The target is a bacterial NUDIX domain-containing protein.

Target sequence: MKRSAGILAWRRRDEGPEFFLVHPGGPFWKNKDDGAWSIPKGEIDPDEDPLKAAQREFREETGQAIDGAFTPLDPVKIASGKVIEAWAVEAGPDAAAITSNSFEIEWPPRSGKTQAFPEVDRAAWFPGSVALQKITPGQMPLLVQLLQKLGVPTPPVPPRGAPTRRRARSGTTARRTAASTRRR

Starting design, a 94-residue minibinder: SDEAAVEALSEEDKALLNELLDMVLDAVEEVLKRKGVSKEEARDAFRGEFLRFVRFFGGPKAYLKEIEAMTPEEREADRAEAREGLQEFLEEEQ

Predicted complex (target, then binder):
Amino acid sequence: MKRSAGILAWRRRDEGPEFFLVHPGGPFWKNKDDGAWSIPKGEIDPDEDPLKAAQREFREETGQAIDGAFTPLDPVKIASGKVIEAWAVEAGPDAAAITSNSFEIEWPPRSGKTQAFPEVDRAAWFPGSVALQKITPGQMPLLVQLLQKLGVPTPPVPPRGAPTRRRARSGTTARRTAASTRRR
Amino acid sequence: SDEAAVEALSEEDKALLNELLDMVLDAVEEVLKRKGVSKEEARDAFRGEFLRFVRFFGGPKAYLKEIEAMTPEEREADRAEAREGLQEFLEEEQ
């Protein structure tokens, strides 16, 4: 069974807590938004302490170290059977100053030329209601657990679908959602 | 590792995953022709990146489950997003 470890960083704001998420790079992800974001995470190496793996992966994906009072969250099992172990921490990584490892695509084919893309192309701080819309569905329970631990009601999340199509139709869905979200 | 996750899928799910990549490549076929790149060459060049995209989503099984839950209209919009990103990459000066 493959095991991954990750960090859910959060911070206090007057309007409520915000959560730090990262977005994957590459041409297939470039225009995807809702449901495309993740906590910084990666595979645990053999014999590696899971929290140390989570911190290592955070640094690899953001270029920043993360420390503080870590609170374990219940692991999530996603549809692939992979288990994600995660820790919450109150911290303030700089979403505007990330640097990430790169991957390469050989293009044109058989040219010997490569083009590099960052593994993570951007990061952001999201309030809880927005973070639930942004995060990949398999990781939503991590946010829900942390919101509960912080004593914050879990906000309603609109049904997910194809981001561009559903975002284009969000005027209609957002109209209904806006009426509902007045119940913050 | 990405190929191992694909090998663990049923043959039906492998075929569906391959079809999803091919649909995006079909949608940029005119750009590929202008660049002198066959669909087979493009598939070879982008398979690894496509699987990395799928891994970031949560792996092939998680990705296919999300696609299965979509209406035909939603699937088309999802493919259009991927097509747009790929088309922008293909049309940049190399």

The site spans the target's P24 to K32, mostly loop, and a strand-and-loop region carrying F103, I105, W107, R110 and F117. Nothing here is measured: every structure and outcome comes from a prediction model. Each round tests swaps in the incumbent, the best binder so far.

What does E66N+G85A do in helices 4 and 5?

Prediction: The variant is predicted to bind worse. N66 reduces a salt bridge with target R160 to a hydrogen bond, while A85 adds a methyl against target K30. Binder G58 loses its backbone hydrogen bond to target S80. Either swap could be responsible.

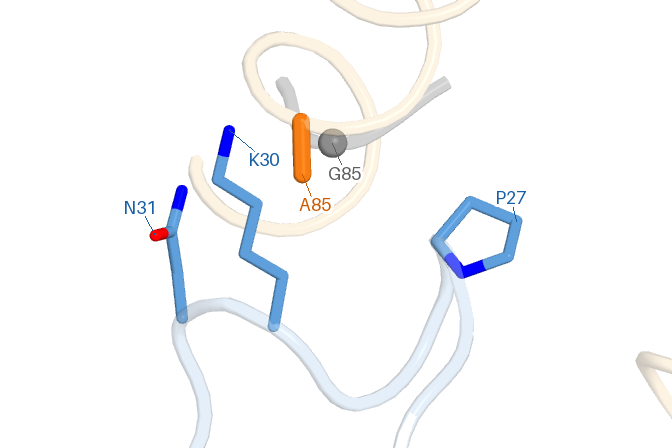
G85A near target P27, K30 and N31, with the old side chain gray, the new one orange and target residues blue. Each close-up shows one of several predicted models, with close polar atoms joined by dashes; the text follows the consensus of the predictions, so the two can differ.

How does E66Q fare alone?

Prediction: It is predicted to bind about as well, and the incumbent stays. Neutral glutamine only grazes target P137 and R160, suggesting that the lost salt bridge contributes little.

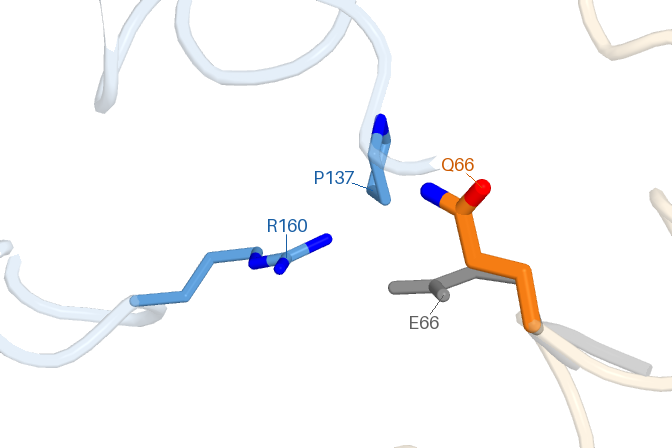
E66Q beside target P137 and R160.

What about F56R+F89Y, in helices 3 and 5?

Prediction: Predicted binding is essentially unchanged, so neither swap is kept. Like phenylalanine, R56 lies against target P24 and W29, perhaps using its long hydrocarbon stem. Y89 retains target Q115 and F117 but leaves W107.

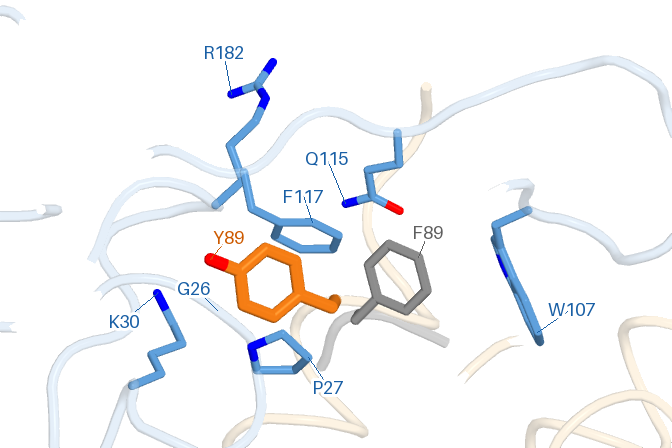
F89Y with target residues including W107, Q115 and F117.

What follows from A45S+E81K, in those same helices?

Prediction: This pair is predicted to bind better and becomes the incumbent. In a shifted pose, S45 keeps alanine's contact with target W107 and adds a hydrogen bond to the target's E106 backbone. K81 stays against target N31 and K32, without glutamate's salt bridge to K32. The new hydrogen bond may help, but neither swap is tested alone.

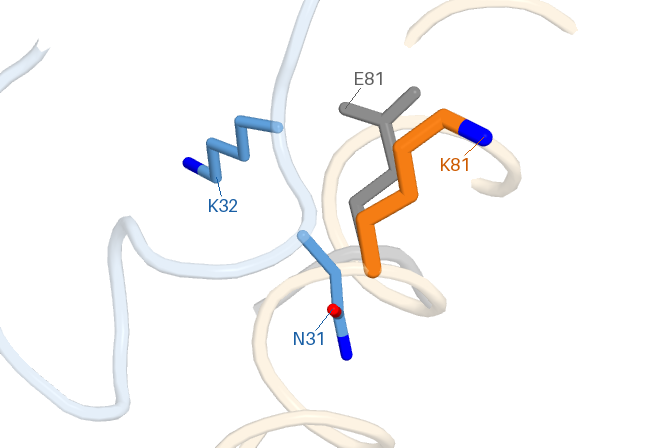
E81K by target N31 and K32, with the old binder laid onto the new pose.

How does the design respond to F56Q+D78E?

Prediction: It is predicted to bind far more weakly, with no reliable pose. In the incumbent, F56 rests against target P24 and S38, and D78, on helix 5, forms a salt bridge with target K32. Glutamine removes a hydrophobic ring and glutamate lengthens the acid's reach; either might unsettle the fit.

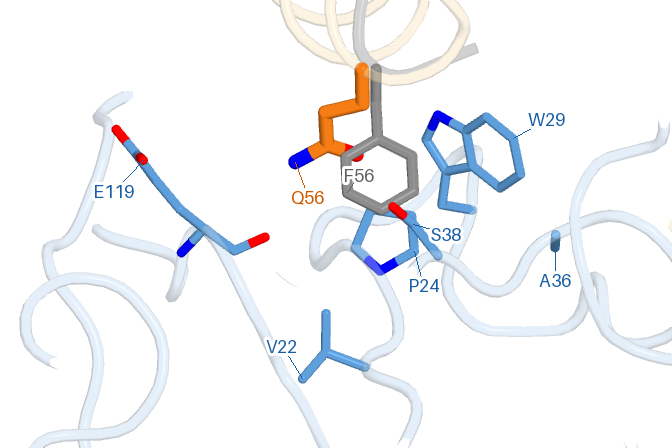
F56Q near target P24, W29 and S38, with the variant laid onto the earlier pose.

What happens with Y63M+E93Q, in helix 4 and the tail?

Prediction: The pair is predicted to bind worse. M63 gives up tyrosine's faint contact with target K32. Q93 meets target W107 and hydrogen-bonds to target Q115, which glutamate only brushed. However, the pose shifts and binder E49 leaves target P27. The contacts do not clearly explain the decline.

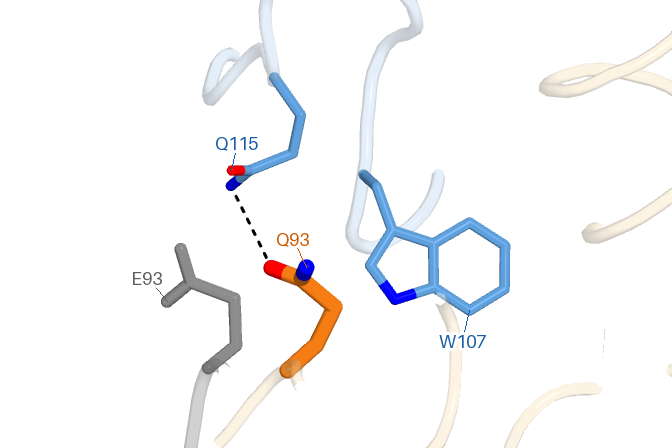
E93Q beside target W107 and Q115.

What is the effect of R79W+G85L, both on helix 5?

Prediction: The variant is predicted to bind much worse, and its placement is uncertain. R79 only skims target T181, while G85 sits close to target P27 and N31. Leucine may crowd that loop, though the bulky tryptophan could also contribute.

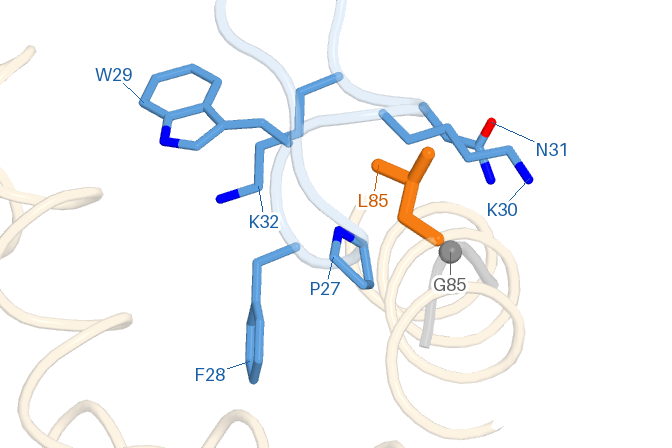
G85L by target P27 through K32, with the variant laid onto the earlier pose.

Where does E66L+E88Q lead?

Prediction: This design is predicted to bind more weakly. The pose moves, and L66 has no lasting target contact. On helix 5, Q88 exchanges a salt bridge with target K30 for a hydrogen bond to target N31. Since E66Q also forfeits the R160 bridge without penalty, suspicion falls on the lost K30 pairing or on leucine itself.

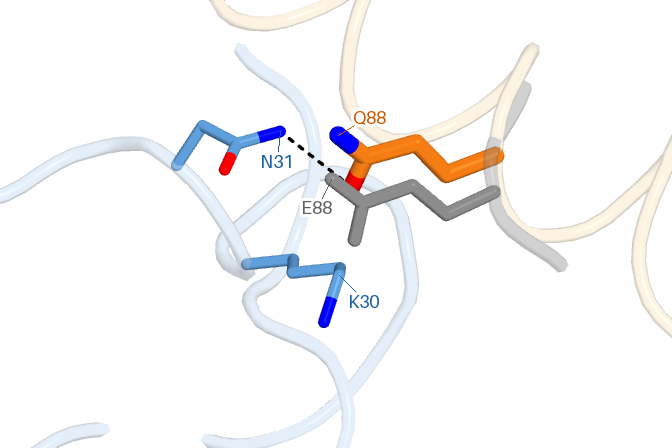
E88Q beside target K30 and N31.

What comes of F56L+E84K, in helices 3 and 5?

Prediction: Together they are predicted to bind more tightly, and both are carried forward. L56 nestles against target W29, where phenylalanine met P24 and S38. K84 lies along target N31, which glutamate hardly reached. As the pose adjusts, binder F89 gains target I105. Better hydrophobic packing is plausible, but the credit cannot be divided.

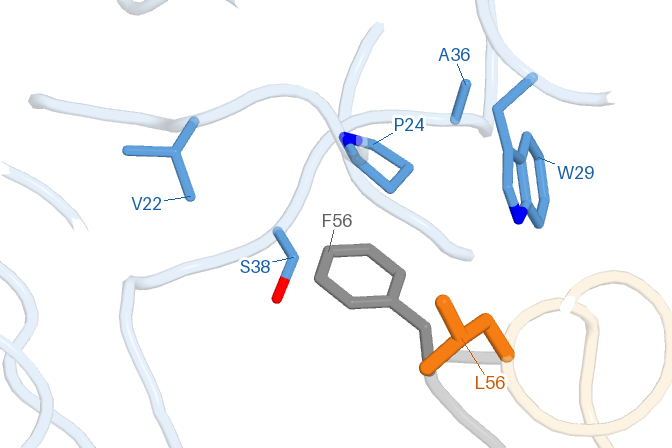
F56L among target residues including P24, W29 and S38.

How does V37I+R52W work out, in a loop and helix 3?

Prediction: It is predicted to bind far worse. I37 keeps valine's contacts with target W107 and P109 in a shifted pose. W52 still touches target F103, but loses arginine's salt bridge to target E119 and hydrogen bond to the target's G25 backbone. Losing that polar anchor is the likelier cause.

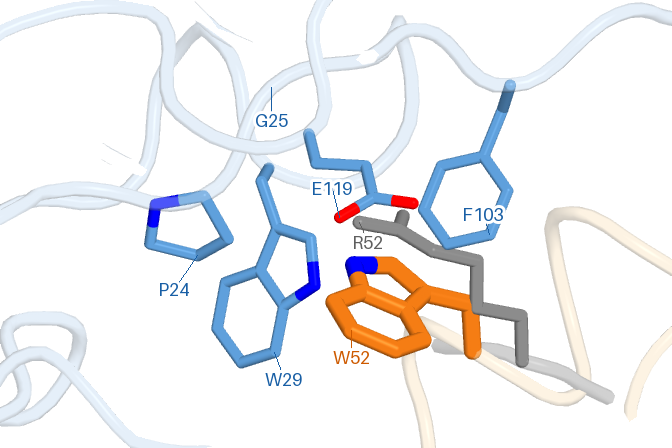
R52W near target G25, F103 and E119.

What does K81E+G85A do to helix 5?

Prediction: The result is predicted to bind much more weakly. Lysine lay against target N31 and K32, but the restored glutamate merely grazes N31 and does not recover its salt bridge. A85 presses against target N31, the pose shifts, and binder K84 loses that same residue. The methyl may displace the helix, although the charge reversal could matter too.

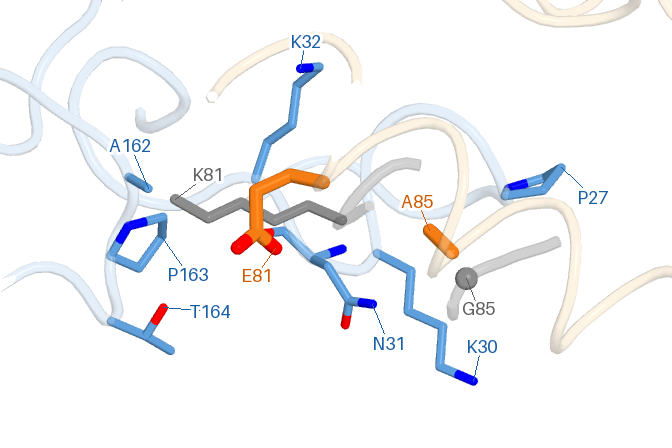
K81E+G85A with target residues including P27, N31 and K32.

And E49K+Q94L, in helix 3 and at the C-terminus?

Prediction: The pair is predicted to bind far worse, yielding no dependable pose. E49 lies against target P27, F28 and F103, and Q94 hydrogen-bonds to target Q115. Lysine reverses a charge in the middle of the interface, and leucine lacks a hydrogen-bonding side chain. Their effects cannot be separated.

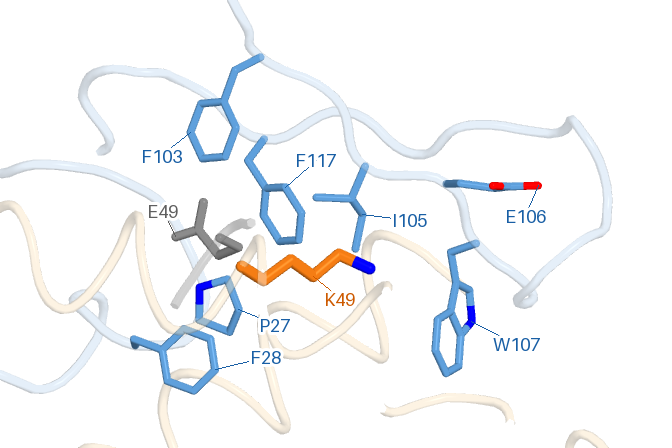
E49K near target P27, F28 and F103, with the variant laid onto the earlier pose.

What results from A42Q+F46L, both on helix 3?

Prediction: This variant is predicted to bind much worse, with no trustworthy docked arrangement. A42 lightly touches target W107 and P109, while F46 spans target F28, I105 and W107. Leucine may underfill that aromatic patch, or glutamine may crowd its edge.

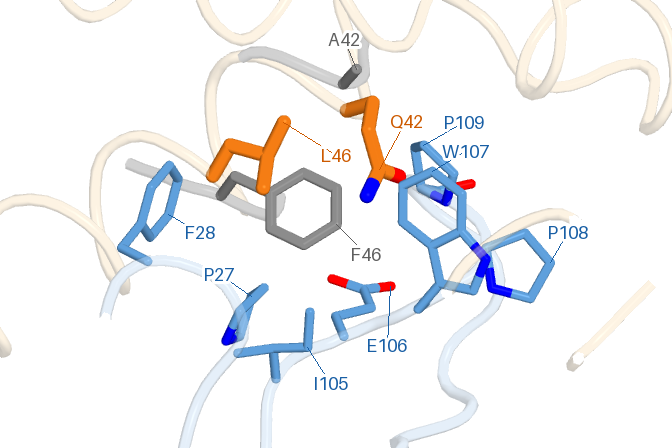
A42Q+F46L near target F28, I105, W107 and P109, with the variant laid onto the earlier pose.

How does L56H compare?

Prediction: Histidine is predicted to bind worse. It retains leucine's contact with target W29 and adds P24, but the pose shifts and binder F89 leaves target I105. A compact polar ring probably suits this spot less than a hydrocarbon surface, which even arginine's stem can offer.

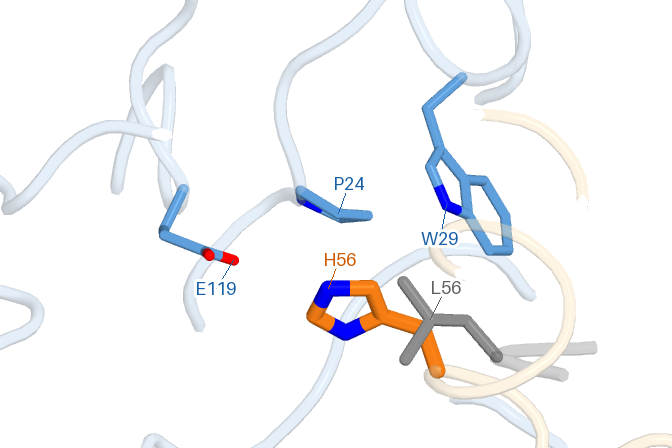
L56H beside target P24, W29 and E119.

What does E93L do in the tail?

Prediction: Leucine is predicted to bind more tightly and is kept. Glutamate had no stable target contact, whereas L93 settles against target W107 and F117. The pose shifts, and binder E49 regains target I105. This swap acts alone, and covering aromatic surface with a nonpolar side chain probably explains the gain.

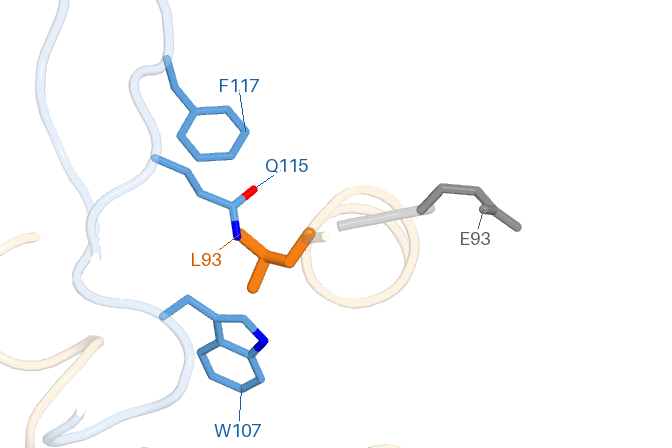
E93L by target W107, Q115 and F117, with the old binder laid onto the new pose.

The best design overall carries A45S+F56L+E81K+E84K+E93L. It is predicted to bind far better than the start, with a confidently modelled interface.

Final sequence: SDEAAVEALSEEDKALLNELLDMVLDAVEEVLKRKGVSKEEARDSFRGEFLRFVRLFGGPKAYLKEIEAMTPEEREADRAKARKGLQEFLEELQ

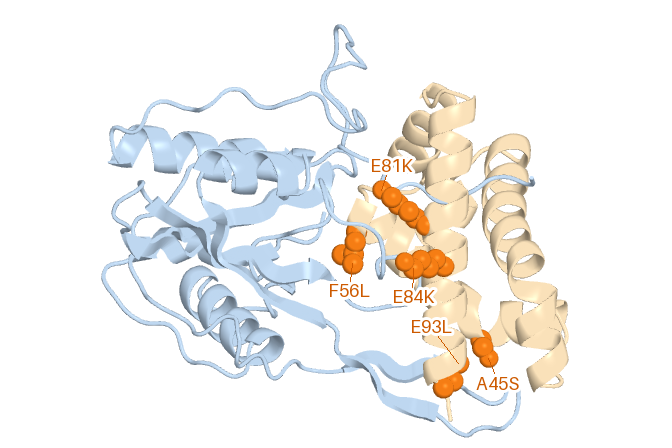
The final complex, with the target pale blue, the binder pale orange and changed side chains as orange spheres.

What does this target want from a binder?

The predictions favor hydrophobic cover for its aromatic residues. Binder F46, F50 and F53 surround target F28, binder L56 and F57 meet target W29, and binder F89, L90 and L93 cover the patch of target I105, W107 and F117. Single swaps give the clearest evidence, supporting leucine over glutamate at 93 and over histidine at 56.

Paired swaps more tentatively favor binder R52 for target E119 and G25, a small hydroxyl at binder 45 for the target's E106 backbone, and lysines at binder 81 and 84 beside target N31. The charge at binder 66 appears dispensable.

The predictions argue against enlarging binder G85, reversing the charge of E49, shrinking F46 or giving up R52, though each of these changes is seen only alongside another swap.